The target is the copper chaperone PCu(A)C from Paracoccaceae: MIGKLSAPLCALMLALMPMSGQAHEAHAGALTIIHPAIPAVMPGAQAAAGYFTIVNAGDSADRLTAVEVDFAAMAMMHSSETDAAGVTRMIDVGAVEVPAGATVKLAPGGLHVMFMGLTAPIAEGVMLPGTLVFDHAGKVPVEFMVTTAGKAPDMSGHKMTP

The starting design is an 88-residue minibinder: SDYYVIILEPEILNGDDADYLNAFIEYQLDRFGLAGLAEVEFRTRVRGGRLVITYRITFRRRYISRRNFRRLRRILQDIFRRFREWRQ

Computed backbone of the complex, before any changes:
Amino acid sequence: MIGKLSAPLCALMLALMPMSGQAHEAHAGALTIIHPAIPAVMPGAQAAAGYFTIVNAGDSADRLTAVEVDFAAMAMMHSSETDAAGVTRMIDVGAVEVPAGATVKLAPGGLHVMFMGLTAPIAEGVMLPGTLVFDHAGKVPVEFMVTTAGKAPDMSGHKMTP
Amino acid sequence: SDYYVIILEPEILNGDDADYLNAFIEYQLDRFGLAGLAEVEFRTRVRGGRLVITYRITFRRRYISRRNFRRLRRILQDIFRRFREWRQ
């Protein structure tokens, strides 16, 4: 009897399955995760970089404390620090602060995710699932788009004018 | 001195290349037991009309055997050579 009366509920349950509000976006409360991406890497590579933007439209700060994926043994968050002499050092950040009302970018040459010990191919055009772990928003599923950074100058295409 | 130093100067196309190469360096350091024990510094410059990163990787001699230091250096050099070829 129990499973028989729920045809409308099955349709509702399907409506509860959207993984993200838009292609390449994810939502969790006041947080929006935009354009999670991994540039393609050379065949046989054991490491890759990950990027996304976090928009906090809420009144409270949050913290990104982990990135969890199945395609790598480890995921760590790193930043760059450049001194007055122009020397840059990589800094392992334990967490990424996301102040109230802020937009925080993990972008090439700055704050980013370092994926190490790759266990799956990172081939252009593949979507790779992951989970961003926040102190307050909790676990937020995302899909990383593998992009064309390895063989092309940039994603705006080879036809971009200055 | 008390330190080994590895210098690597790959050519790159953009900032994605730097982050990828940084991740690969850290992976190899971890595999050689140097996670958190090495300083990785770099600077990007134009040389001969090309964009080049100069990496300087420094760690104490006591953290690694001479044999494994030479292996680590060779692995990083080979990886960066293959990266250059792949970019062509």

The site is a methionine-rich surface of strands and adjoining loops. Helix 1 of the binder lies across target Y51, H112, M90, M114 and M116, strand 2 pairs with the target strand at T88, and helix 2 meets the target loop at V41 and M42. All structures and outcomes here are computed, with no measurements of binding behind them. Each mutant is compared with the reference, the best design up to that point.

The first mutant changes D to N at position 19, in helix 1. The aspartate hydrogen bonds to target Y51 and the backbone of G109, and rests against P108 and H112. The calculation strongly disfavors the edit and gives no reliable binding pose. Since asparagine is nearly the same size, the negative charge or the acceptor pattern of the carboxylate probably matters.

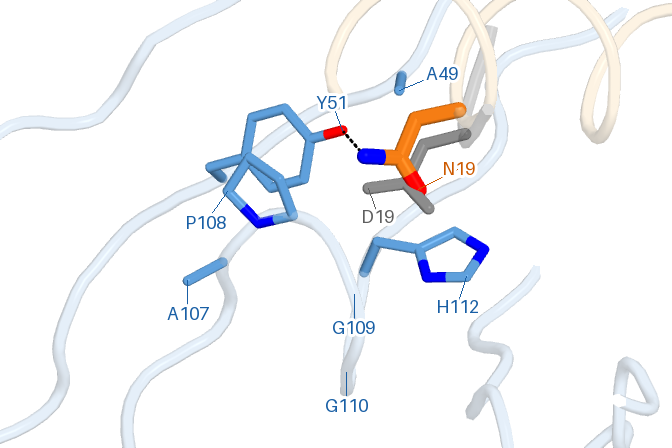
D to N at position 19 near target Y51, G109 and H112, with the old side chain gray, the new one orange and target residues blue. In every panel, a dashed line is a polar contact in that particular model; the text follows the consensus of the predictions, so the two can differ.

The next mutant combines Y to K at position 20 with R to K at position 82. Y20, in helix 1, lies against target V41, M42, A45 and A47, while R82, in helix 2, only grazes M42. The pair ranks far worse, and the binder cannot be placed with confidence. Putting a charge in place of a ring on this nonpolar patch is the likelier cause, though neither edit is tested alone.

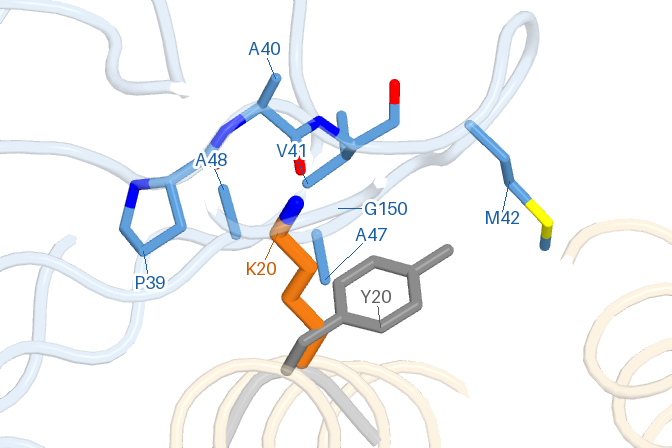
Y to K at position 20, overlaid on the reference pose near target V41, M42 and A47.

Another mutant changes D to Y at position 19, replacing the hydrogen-bond partner of target Y51 and G109. It ranks far worse, with no dependable pose. Neither an amide nor an aromatic ring substitutes for the aspartate, which suggests that this polar spot suits a small acid.

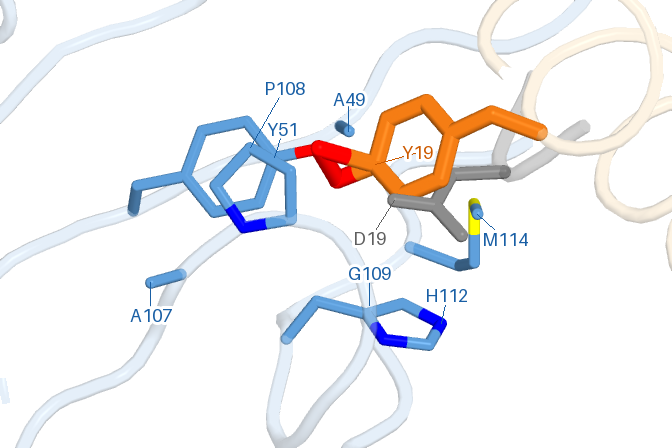
D to Y at position 19, with target Y51, P108, G109 and H112.

The edit A to I at position 23 replaces a helix 1 alanine that touches target M114. It is disfavored by the calculation. The isoleucine also reaches target A47, A48 and A49, but the binder shifts: D19 loses its hydrogen bond to target Y51 and its contact with H112, and binder D16 leaves target P108. The branched side chain seems to displace the helix, at a cost its new contacts do not repay.

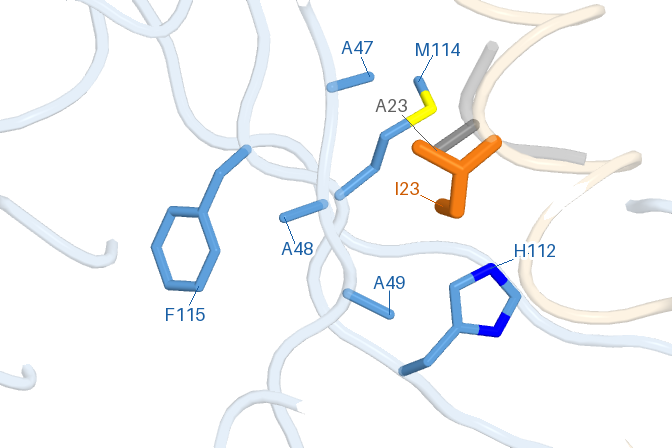
A to I at position 23, with target A47, A48, A49 and M114.

In helix 2, W to Y at position 86 alters the ring that leans on target V41 and M42. This mutant ranks far worse. The tyrosine touches target M42 and P43 but leaves V41, so in this background the smaller ring may cover the loop less well.

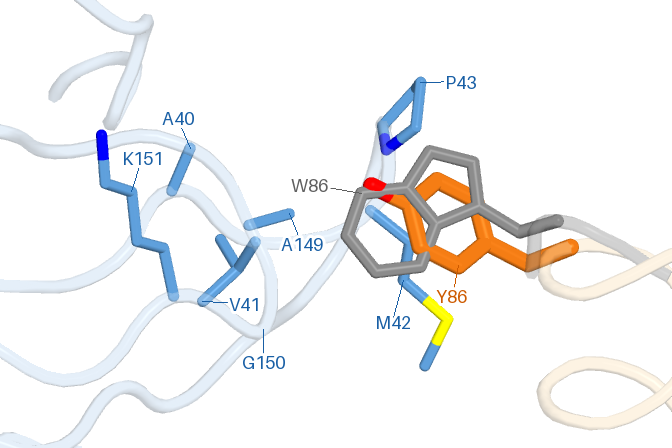
W to Y at position 86, beside target V41, M42 and P43.

The edit N to L at position 22 replaces a helix 1 residue in contact with target M90. The calculation disfavors it heavily, leaving the pose uncertain. Leucine would ordinarily suit a methionine neighbor, and the contacts do not explain the result.

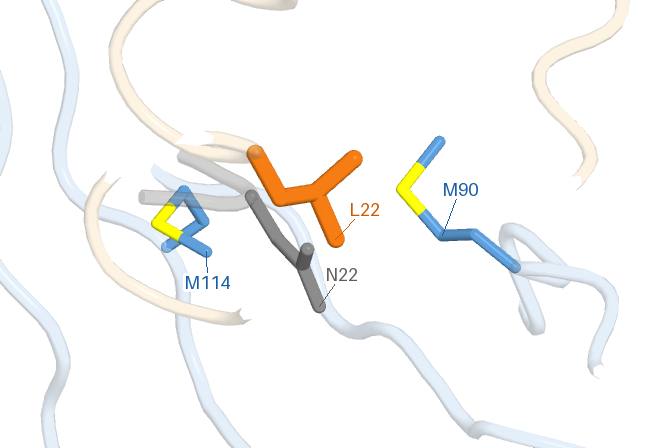
N to L at position 22, with target M90 and M114.

Farther along helix 1, D to R at position 30 replaces an aspartate that just brushes target M74. The mutant ranks better and becomes the reference. The arginine lies against target M74, M76 and M116, and binder E26 gains contact with target M116 too. No salt bridge appears, so the benefit plausibly comes from the long aliphatic stem reaching methionines that a short acid cannot cover.

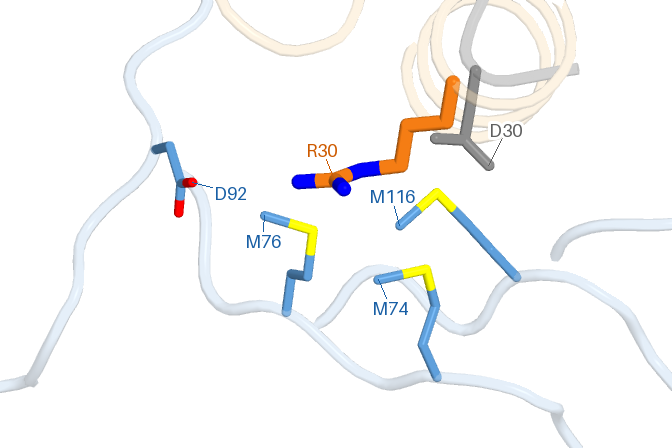
D to R at position 30, with target M74, M76, D92 and M116.

The following mutant changes Y to K at position 27, where the helix 1 tyrosine sits against target Q46, M116 and G117. It is strongly disfavored, and no convincing complex emerges. A flexible, charged chain probably cannot replace the broad face of the ring.

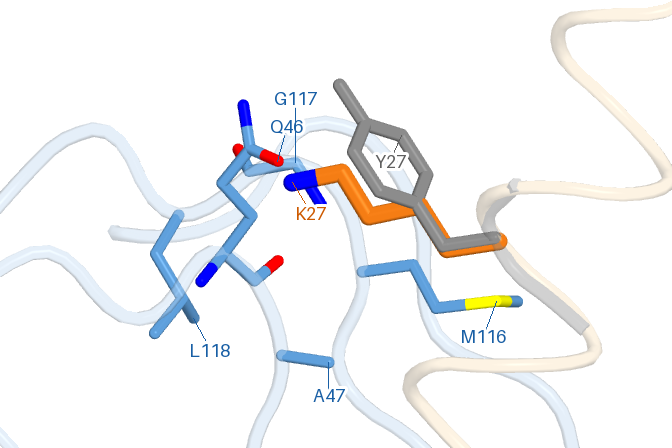
Y to K at position 27, overlaid on the reference pose near target Q46, M116 and G117.

Near the start of helix 1, D to Y at position 16 replaces a residue touching target P108. The calculation favors this edit, which joins R30 in the reference. The tyrosine keeps that contact and adds target P39, Y51, G150, K151 and A152. Elsewhere, binder W86 gains target A40, while binder Q28 loses a hydrogen bond to target Q46. The ring likely fills space beside the prolines and tyrosine that the aspartate leaves open.

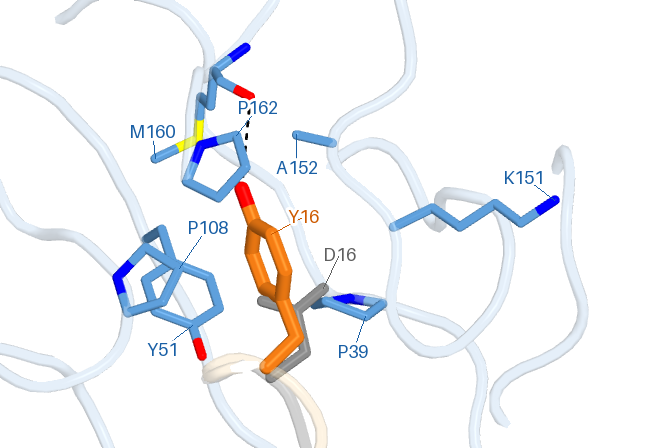
D to Y at position 16, with target P39, Y51, P108, K151 and A152.

The edit A to K at position 23 returns to the alanine facing target M114. This mutant ranks far worse and has no trustworthy pose. Together with the isoleucine result, this suggests little room beneath the helix, with burial of a charge as a possible further cost.

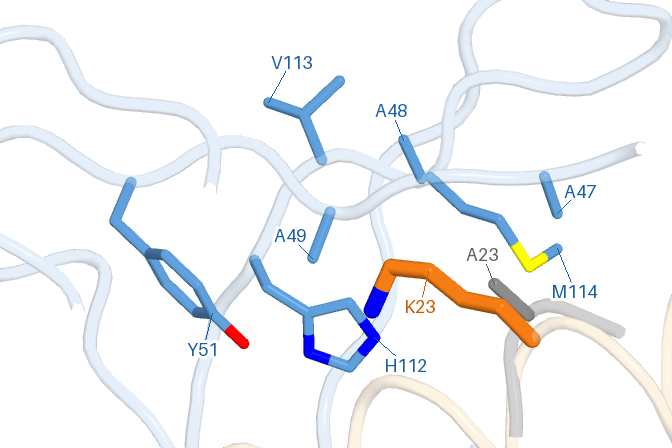
A to K at position 23, with target A49, H112 and M114.

In strand 2, R to Y at position 43 replaces an arginine that hydrogen bonds to the backbone of target A85 and touches G86 and V87. The ranking is essentially unchanged, and the reference stands. The tyrosine only skims target G86. Binder Q28 regains its bond to target Q46 and binder I79 meets target M42, while binder F24 leaves target A47. Either the arginine contributes little or these adjustments offset its loss.

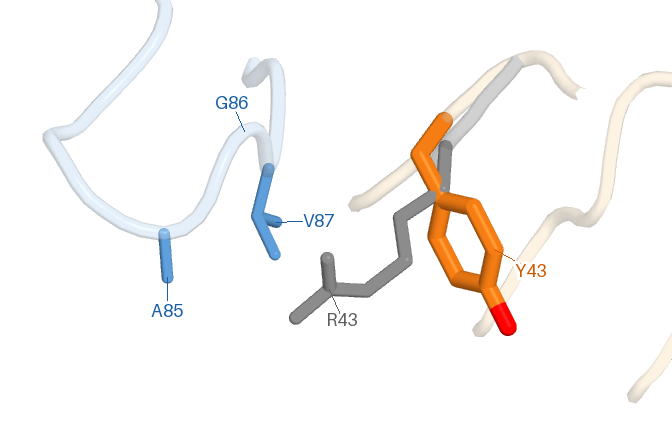
R to Y at position 43, with target A85, G86 and V87.

A double mutant in helix 2 pairs W to Y at position 86 with R to L at position 87. In the reference, the tryptophan touches target A40, V41, M42 and A149, and the arginine also touches A149. The calculation strongly disfavors the pair. The tyrosine retains only target V41 and M42, and the leucine makes no lasting contact. Thinner coverage of these loops may be responsible, although the leucine's share is not isolated.

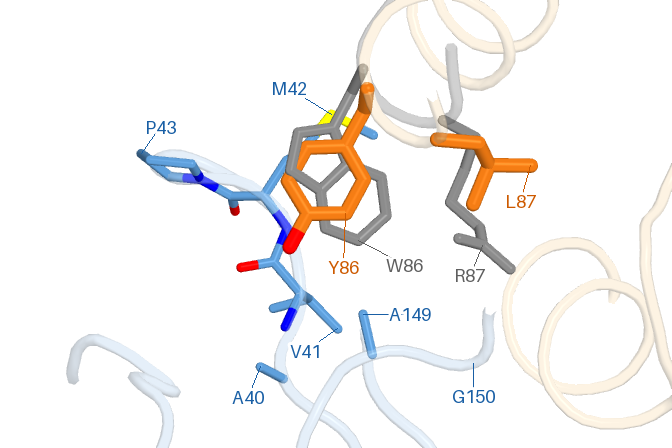
W to Y at position 86 and R to L at position 87, with target A40, V41, M42 and A149.

Next, F to E at position 24 comes with F to S at position 42. F24, in helix 1, rests on target M42, A45 and A47, while F42, in strand 2, touches target T88 and shares a backbone hydrogen bond with it. The mutant ranks better, and both edits are carried forward. The glutamate hydrogen bonds to the backbone of target Q46 and still touches A47. The serine preserves the strand pairing, which uses only main-chain atoms. The new polar contact may outweigh the lost rings, but neither edit can be credited separately.

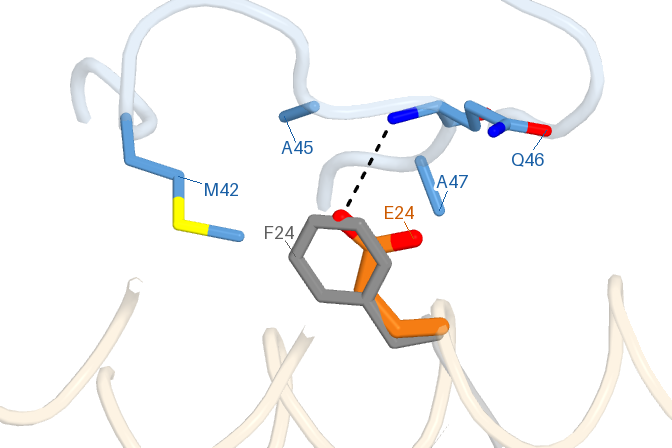
F to E at position 24, with target M42, A45, Q46 and A47.

Another mutant joins S to A at position 42 with W to Y at position 86. The serine's backbone pairs with target T88, and the tryptophan covers target A40, V41, M42 and A149. The calculation is about indifferent, so neither edit is kept. The alanine maintains the pairing, and the tyrosine touches target V41, M42, P43 and A149. Here the tyrosine holds both V41 and A149, which may explain why it is tolerated, though the effects of the alanine and of the changed background cannot be separated.

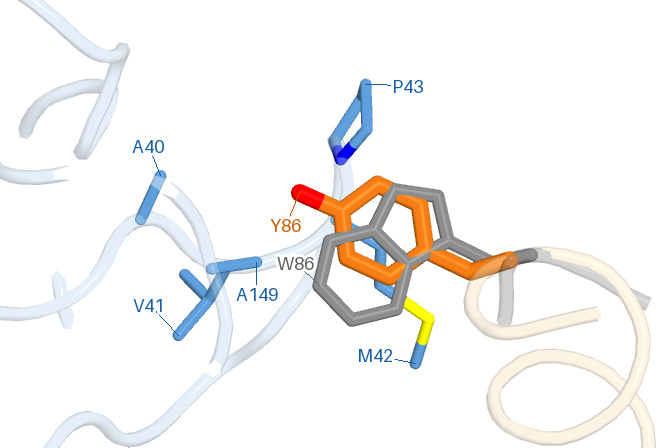
W to Y at position 86, with target V41, M42, P43 and A149.

The edit Y to M at position 16 replaces the ring that contacts target P39, Y51, P108 and G150 through A152. This mutant ranks about level with the reference, which is retained. The methionine keeps target P39, Y51 and P108 and gives up the rest, while binder D19 recovers its hydrogen bond to target G109. Covering the prolines and tyrosine thus appears to be the main role of this position.

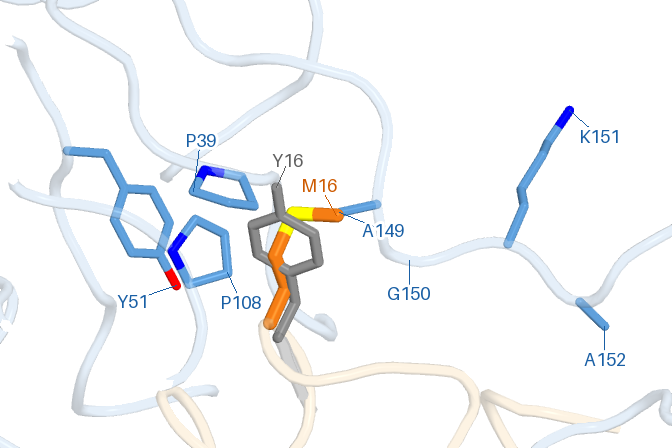
Y to M at position 16, with target P39, Y51, P108 and K151.

The best design overall carries D to Y at position 16, F to E at position 24, D to R at position 30 and F to S at position 42, and it ranks far better than the start, with a confidently predicted interface.

Its sequence is: SDYYVIILEPEILNGYDADYLNAEIEYQLRRFGLAGLAEVESRTRVRGGRLVITYRITFRRRYISRRNFRRLRRILQDIFRRFREWRQ

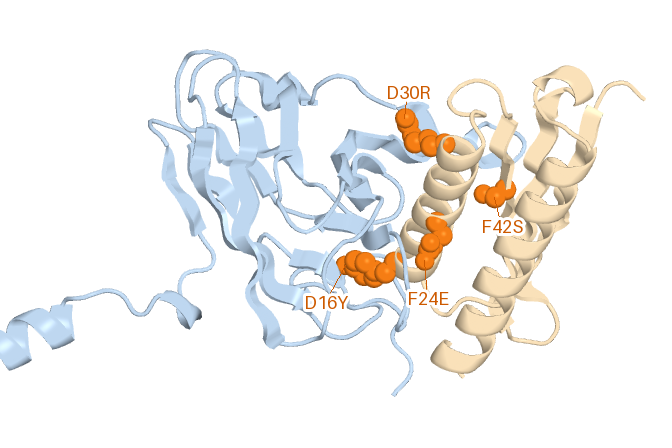
The final complex, with the target pale blue, the binder pale orange and side chains that differ from the start as orange spheres.

Against this target, the predictions favor an interface carried mainly by binder helix 1. They prefer aspartate at position 19 to bond with target Y51, tyrosines at 20 and 27, and a small residue at 23. Position 16 suits tyrosine or methionine against target P39, Y51 and P108, and position 30 suits a long side chain such as arginine over the target methionines. Glutamate at 24 is favored together with serine at 42, where backbone pairing with target T88 needs no large side chain. Tryptophan is the safer choice at 86, since tyrosine is tolerated in only one setting. The predictions argue against lysine at 23 or 27, and probably at 20, against added bulk at 23 or leucine at 22, and against giving up the acid at 19.